# Designing a nanobody against oligoribonuclease

The target is oligoribonuclease from Bacillaceae.

Target sequence: MSQRDSKDHVNKKEAAKKEPTYNKSELVTNANAAFNVSPEVVVGALNSFEKEIFTVDEVKSAINKFMKRKV

Starting nanobody, numbered sequentially along the chain: QVQLQESGGGLVQAGGSLRLSCAASGSTYSFALMGWYRQAPGKEREFVAAINLVGITNYADSVKGRFTISRDNAKNTVYLQMNSLKPEDTAVYYCAVKALTATPREYWGQGTQVTVSS

A model of the two together, with the target as the first chain:
Amino acid sequence: MSQRDSKDHVNKKEAAKKEPTYNKSELVTNANAAFNVSPEVVVGALNSFEKEIFTVDEVKSAINKFMKRKV
Amino acid sequence: QVQLQESGGGLVQAGGSLRLSCAASGSTYSFALMGWYRQAPGKEREFVAAINLVGITNYADSVKGRFTISRDNAKNTVYLQMNSLKPEDTAVYYCAVKALTATPREYWGQGTQVTVSS
């Protein structure tokens, strides 16, 4: 399944609207206020994805994975 | 234009509880941070509680353990459950939010009065 589609583009077709989505610019600018991390953390966490639109859950998971470290 | 409507204030006896609500309208986007501030007569406005988009909360020391902040992102609404209220909690409570946009904006409600009597 390709990641190139813009499912948010067709949100008017169905009543399956589940979660708001955000572009990287919005997420990076709001990194501290929204996620309590620096903008650089959001950039790093999201840089492996080939898409520009994310849900909060996707960003939270990406940040957690990015910041995961050995004890 | 974002408009914030606080509700749930009023008069309550010490030891009682109130739940404040603040609904944001006029926007299709969510808020990076939602919170509550308060101002008693003759004092500066002070921070009470905030909750970010992923549910991380922060509280003023004076309310920890007694107040609980929560949010409903689908409704763009933030709540403040206030338990074990004391007369020193008497103040006008203001809702404040920061928009999750490329140019973040801060919006404030008009305030709701909370009065705690002995």
């Amino acid at each position: 399944m390709s990641q190139r589609d813009s499912k948010d583009h067709v949100n008017k077709k169905e009543a399956a609207k589940k979660e708001p989505t955000y572009n990287k610019s919005e997420l990076v600018t709001n990194a501290n206020a929204a996620f309590n991390v620096s903008p650089e953390v959001v950039v790093g966490a999201l840089n492996s994805f080939e898409k520009e639109i994310f849900t909060v859950d996707e960003v939270k998971s990406a940040i957690n994975k990015f910041m995961k470290r050995k004890v | 234009q974002v408009q914030l409507q606080e509700s749930g204030g009023g008069l309550v006896q010490a030891g009682g509880s109130l739940r404040l609500s603040c609904a944001a309208s006029g926007s299709t986007y969510s808020f990076a941070l939602m919170g509550w501030y308060r101002q008693a007569p003759g004092k500066e406005r002070e921070f009470v509680a905030a909750i970010n988009l992923v549910g991380i909360t922060n509280y003023a020391d004076s309310v920890k353990g007694r107040f609980t902040i929560s949010r409903d992102n689908a409704k763009n609404t933030v709540y403040l459950q206030m338990n074990s209220l004391k007369p020193e909690d008497t103040a006008v409570y203001y809702c404040a939010v920061k928009a999750l946009t490329a140019t973040p904006r801060e919006y404030w409600g008009q305030g709701t009065q909370v009065t705690v009597s002995s």

Every structure and outcome here comes from computer prediction, and none has been measured.

## Round 1

The binder's L33, in CDR1, grazes target A33, while L100, in CDR3, packs against target Y22, E26 and N30. If we can only afford variants predicted to bind better, does L33Y with L100E qualify?

It doesn't; predicted binding falls sharply, and the starting design remains the parent, our best so far. No reliable pose emerges. Glutamate may be repelled by target E26, though the bulky tyrosine could also be responsible.

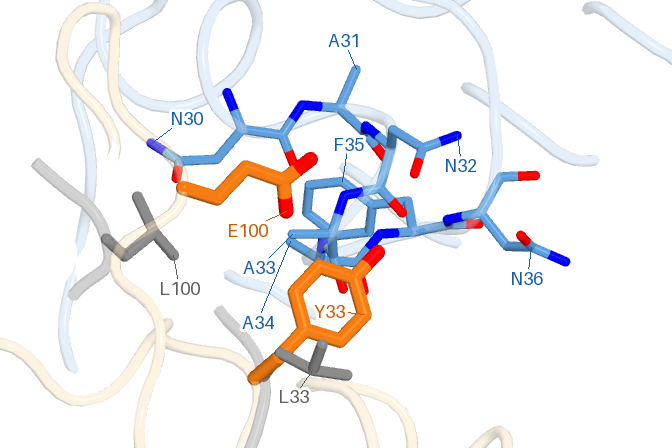
L33Y and L100E on the parent's pose near target N30 and A33, with old side chains gray, new ones orange and target residues blue. These views use one predicted model apiece and draw its polar contacts as dashes; the description keeps to bonds found in a majority of the models.

## Round 2

In CDR1, S30 hydrogen-bonds to target Y22, which the binder's L100 also touches. Would you keep S30F with L100Y or drop it?

Drop it; predicted binding suffers. The binder's placement becomes uncertain, perhaps because two added rings crowd the same tyrosine.

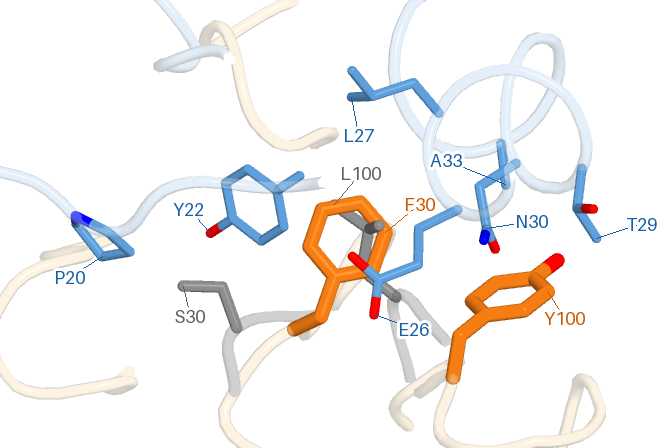
S30F and L100Y on the parent's pose near target Y22, E26 and N30.

## Round 3

In CDR1, Y29 has no lasting contact with the target, while L100 rests on target Y22, E26 and N30. Rank Y29K with L100I against the parent: which is predicted to bind more strongly?

The variant appears stronger and becomes the parent. K29 packs against target P20 and Y22 and hydrogen-bonds to the backbone of T21, while I100 keeps leucine's partners. Elsewhere, binder I56 gains target N36, A32 loses target N30, and S30 now bonds to target Y22 only through backbone. Lysine's long, flexible side chain plausibly suits this target loop, but the two changes share the credit.

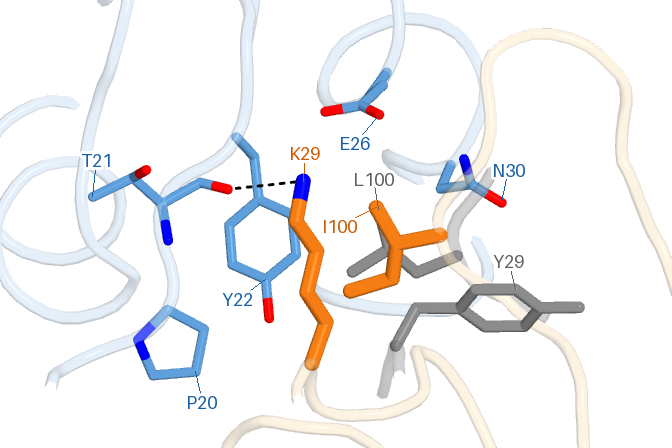
Y29K and L100I beside target P20, T21, Y22, E26 and N30.

## Round 4

The binder's S30 has that backbone bond to target Y22, and I100 covers target Y22, E26 and N30. Would S30D with I100P hurt the modelled grip?

Yes, it is predicted to weaken binding greatly, and no dependable pose remains. Proline may distort CDR3, or aspartate's charge may be poorly accommodated.

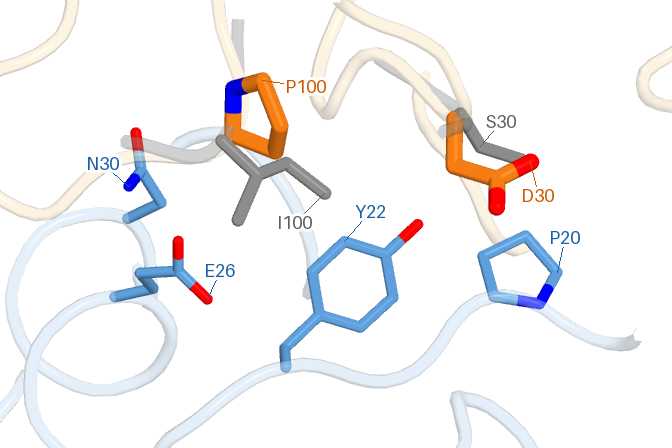
S30D and I100P on the parent's pose near target Y22, E26 and N30.

## Round 5

In CDR3, T101 makes a backbone hydrogen bond to target N30. Is T101S expected to raise or lower affinity?

It is expected to lower it. The bond survives, so the contacts don't explain the loss. Threonine's extra methyl group may help hold the loop in shape.

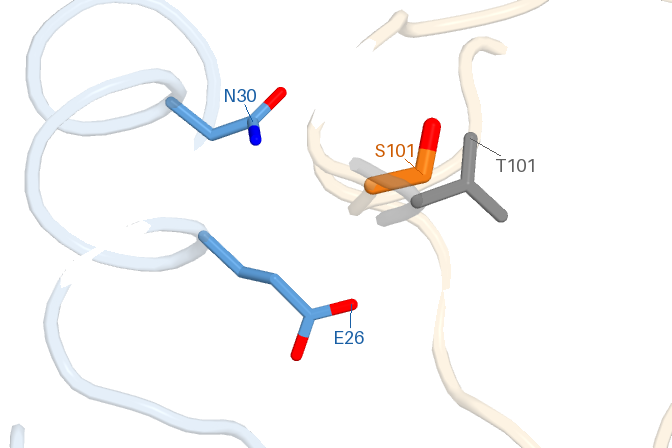
T101S near target E26 and N30, with the parent laid onto the variant's pose.

## Round 6

In CDR1, A32 sits against target A33 and A34, while I100 lies on target Y22, E26 and N30. Does A32V with I100L earn a place in our budget?

No; computed binding drops steeply, with no convincing pose. Leucine was accommodated at 100 in the starting design, so suspicion falls on valine, which may not fit against the target helix.

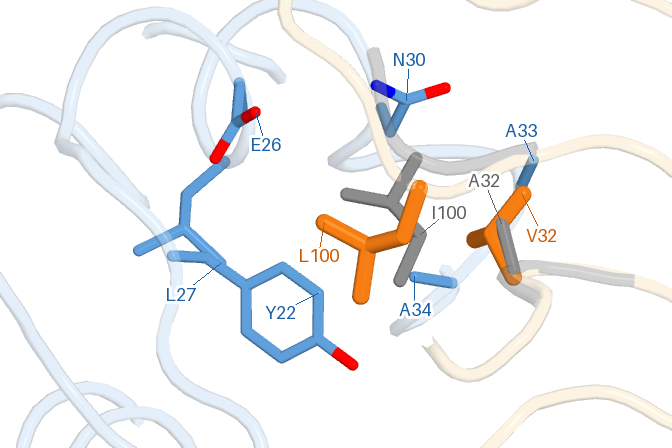
A32V and I100L on the parent's pose near target Y22, N30, A33 and A34.

## Round 7

The binder's I100 and T101 both meet target N30, by packing and a backbone bond respectively. Should we keep I100Y with T101K?

We should drop it; predicted binding suffers badly, and the complex is no longer modelled with confidence. Both designs with Y100 have lost ground, suggesting a ring fits poorly, although each carries a second change.

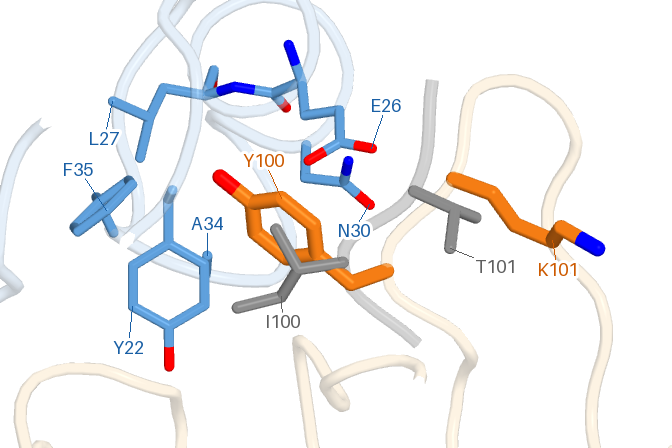
I100Y and T101K beside target Y22, E26 and N30.

## Round 8

In CDR1, T28 brushes target P20, and in CDR3, A102 only skims target S25, E26 and T29. Which should bind more strongly in the model, T28N with A102V or the parent?

The variant appears stronger, and both changes carry forward. N28 merely grazes target K18 and P20, whereas V102 packs against target S25 and E26. Valine's added bulk probably closes a gap, though it is not tested alone.

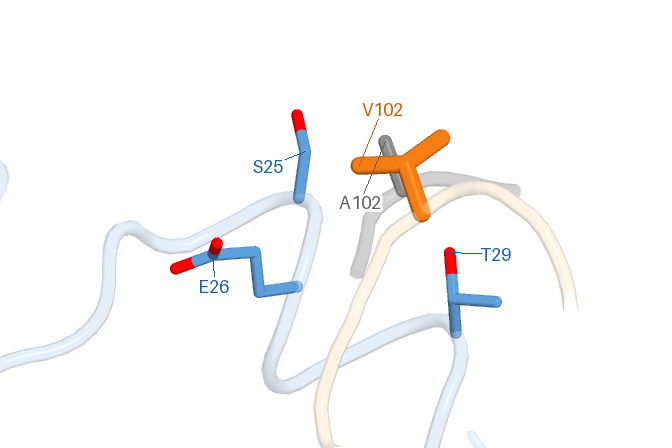
A102V beside target S25, E26 and T29.

## Round 9

The binder's A32 lies on target A33 and A34, and V54, in CDR2, on target F35 and K60. Would A32L with V54I loosen the predicted hold?

Yes, predicted binding weakens severely, and no trustworthy pose is found. A larger residue at 32 again accompanies a loss, consistent with tight space, but isoleucine may contribute.

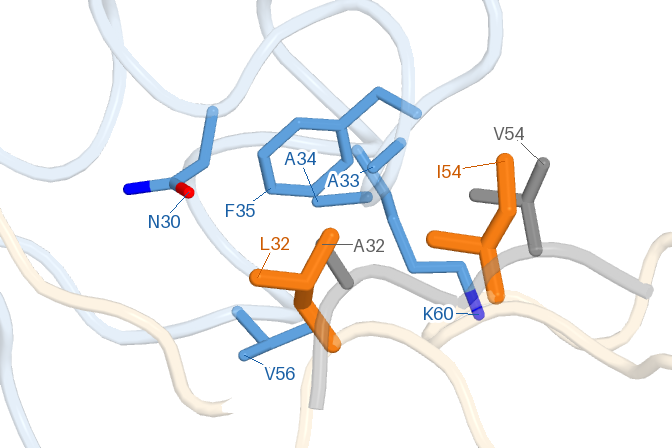
A32L and V54I beside target A33, A34, F35 and K60.

## Round 10

In CDR2, N52 packs on target A34 and I56 on target N36. Is N52F with I56F expected to enhance affinity or reduce it?

It is expected to reduce it greatly. F52 trades target A34 for A33 and N36, and F56 stays on N36. Binder V54 gains a backbone bond to target A34, and P104 reaches target T29. These contacts don't account for the decline, though two rings may be awkward beside a polar asparagine.

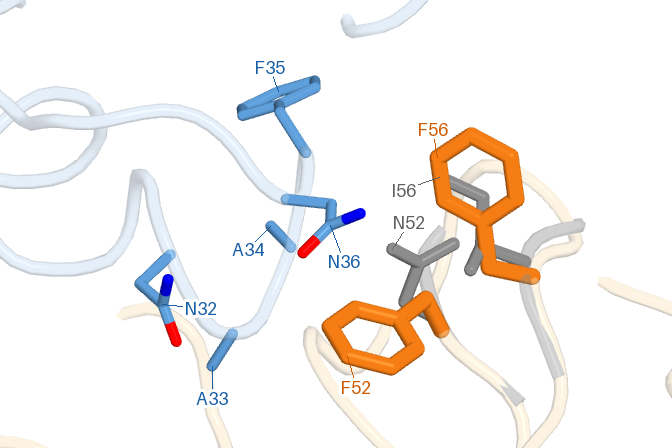
N52F and I56F beside target A33, A34 and N36.

## Round 11

The binder's A32 touches target A33 and A34, while K98, in CDR3, just reaches target A33. Does A32S with K98V make the cut for our budget?

It doesn't; predicted binding goes far down. S32 keeps both partners, V98 has no steady contact, and the pose shifts, with binder P104 meeting target T29. Serine's hydroxyl may suit the target alanines poorly, or lysine may have helped position CDR3.

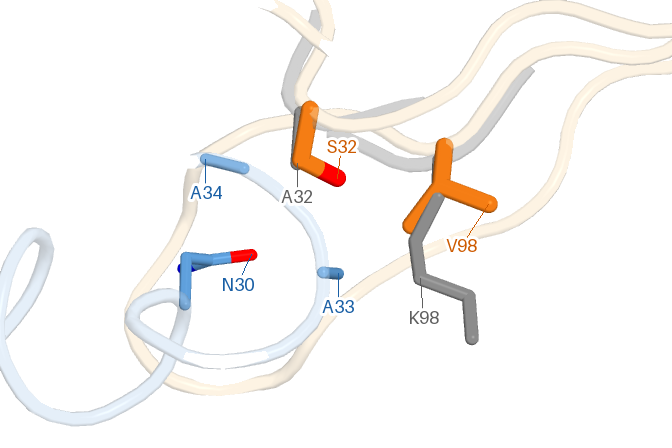
A32S and K98V beside target N30, A33 and A34.

## Round 12

In CDR2, L53 packs against target A34, F35 and V56 and shares a backbone-to-backbone bond with A34. Its neighbor V54 touches target F35 and K60. Keep L53T with V54Y, or drop it?

Drop it; modelled binding deteriorates sharply, leaving the pose unresolved. Threonine probably covers this hydrophobic patch poorly, and tyrosine may crowd it.

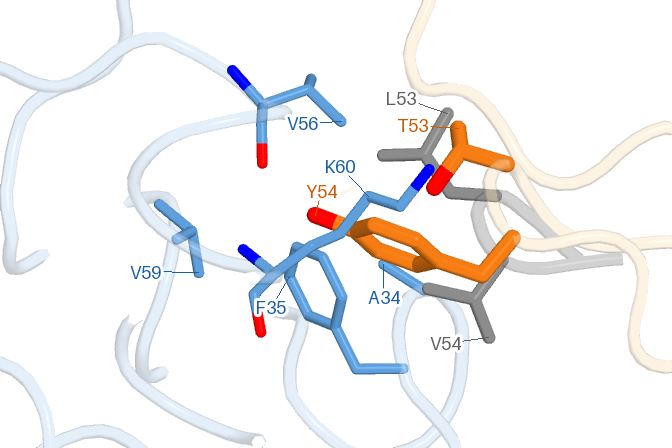
L53T and V54Y on the parent's pose near target A34, F35, V56 and K60.

## Round 13

The binder's S30 makes a backbone bond to target Y22. Rank S30L against the parent: which has the stronger predicted binding?

The variant does, and it becomes the parent. L30 keeps the bond and adds packing against target V56, although binder K29 loses target P20. With just one change, leucine earns the credit, probably by extending the hydrophobic contact that binder L53 already makes.

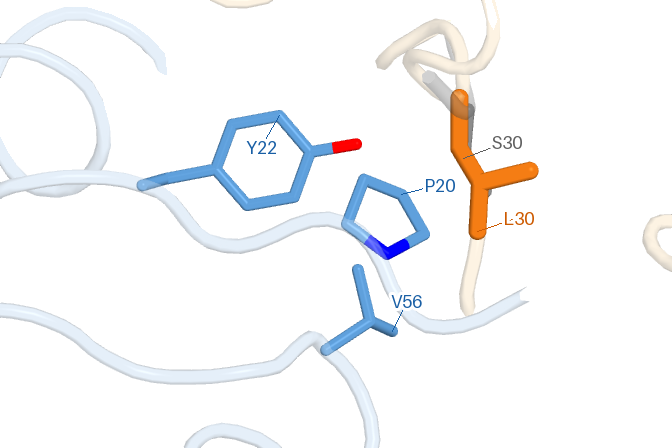
S30L beside target P20, Y22 and V56.

## Round 14

The binder's I56 rests against target N36. Would I56S hurt the computed grip?

No, predicted binding holds about steady, so the parent stays. S56 and binder N52 now both hydrogen-bond to target N36, apparently making up for the lost packing.

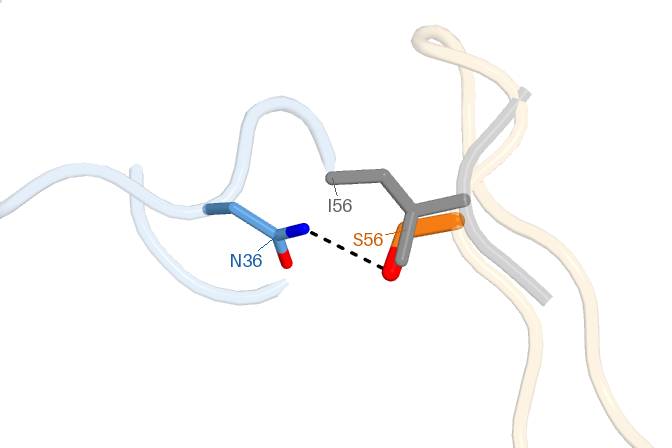
I56S beside target N36.

## Round 15

The binder's V54 contacts target F35 and K60, and I56 contacts target N36. Is V54L with I56S expected to raise affinity or lower it?

Neither is expected, and the parent is retained. L54 keeps valine's partners, and the bonds to target N36 reappear. Since I56S alone was neutral, leucine seems to be an even swap.

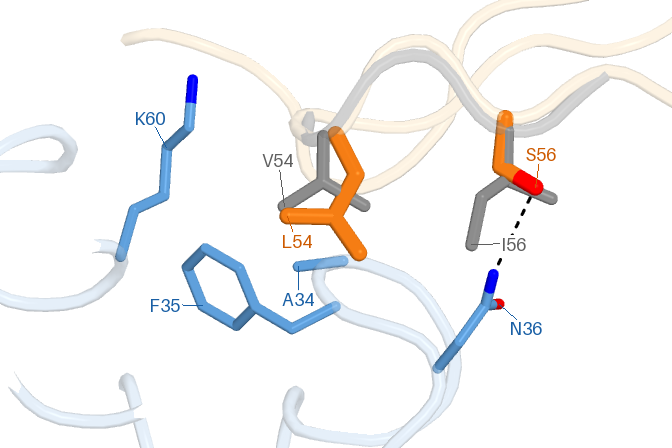
V54L and I56S beside target F35, N36 and K60.

## Round 16

The binder's L33 makes only glancing contact with target A33. Is L33T worth a place in our budget?

No; predicted binding is essentially flat, so we leave it behind. T33 packs against target A33, but that small contact seems to add little.

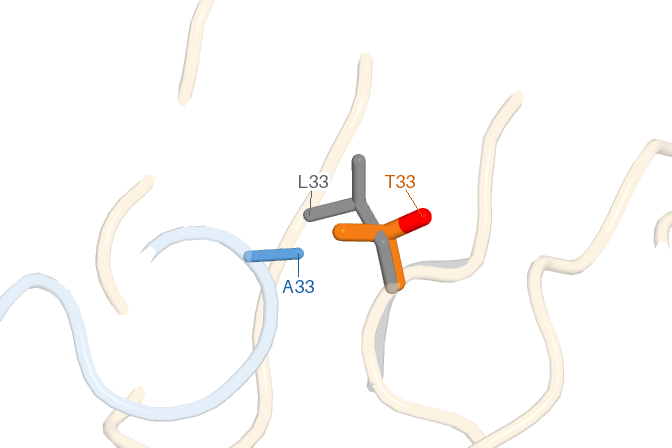
L33T beside target A33.

## Round 17

The binder's L53 covers target A34, F35 and V56, with its backbone bonded to A34. Would you keep L53R?

Drop it; predicted binding falls heavily, and the binder has no reliable placement. Arginine likely forces a charge onto a nonpolar surface, and this time no second change shares the blame.

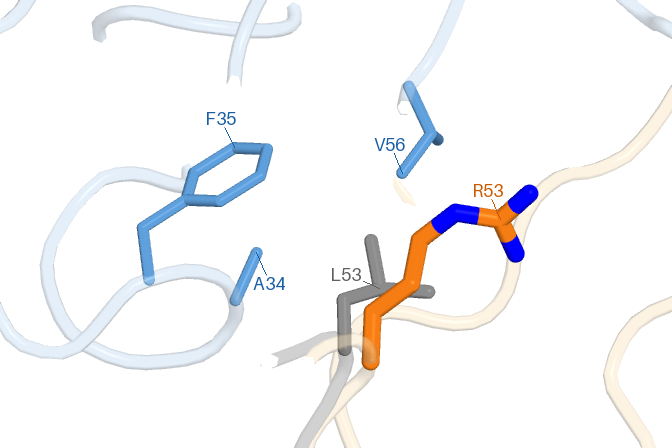
L53R on the parent's pose near target A34, F35 and V56.

## Round 18

The binder's N28 grazes target P20, while K29 bonds to the backbone of target T21 and packs on Y22. Which is predicted to bind more strongly, N28T with K29Y or the parent?

The parent, by a wide margin. T28 still grazes target P20, and Y29 touches target Y22 but lacks the bond to T21. That points toward lysine's importance, without isolating it.

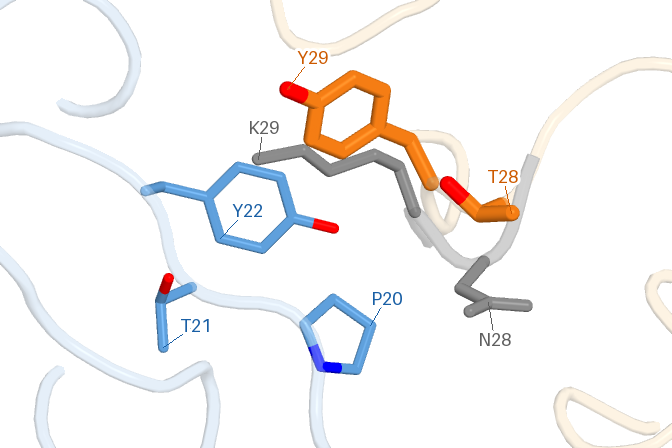
N28T and K29Y beside target P20, T21 and Y22.

## What does this target want?

The best design comes from round 13 and carries T28N, Y29K, S30L, L100I and A102V. It is predicted to bind far better than the start, with a confidently modelled interface.

Final sequence: QVQLQESGGGLVQAGGSLRLSCAASGSNKLFALMGWYRQAPGKEREFVAAINLVGITNYADSVKGRFTISRDNAKNTVYLQMNSLKPEDTAVYYCAVKAITVTPREYWGQGTQVTVSS

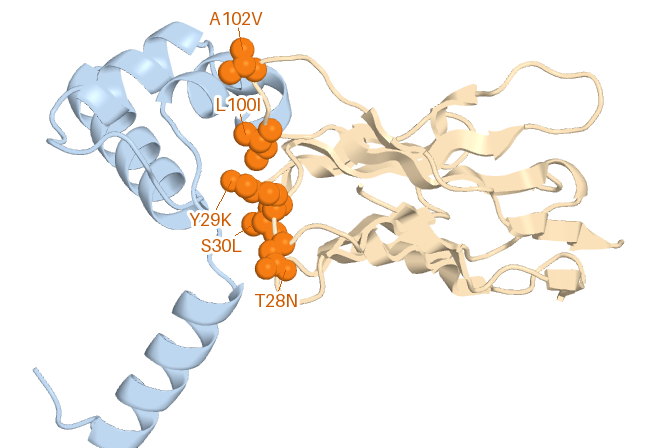
The final complex, with the target pale blue, the binder pale orange and changed side chains as orange spheres.

In CDR1, the predictions favor lysine at 29 for target T21 and Y22, leucine at 30 for target V56, and a small alanine at 32 against target A33 and A34. In CDR2, they favor leucine at 53 on target A34, F35 and V56, with valine or leucine beside it at 54. In CDR3, they favor isoleucine at 100 over target Y22, E26 and N30, threonine at 101, and valine at 102 against target S25 and E26.

Binder positions 33 and 56 tolerate threonine and serine respectively. The clearest changes to avoid are arginine at 53 and serine at 101. On the weaker evidence of paired changes, the predictions also discourage enlarging residue 32, putting charge or proline at 100, and adding aromatic rings across the interface.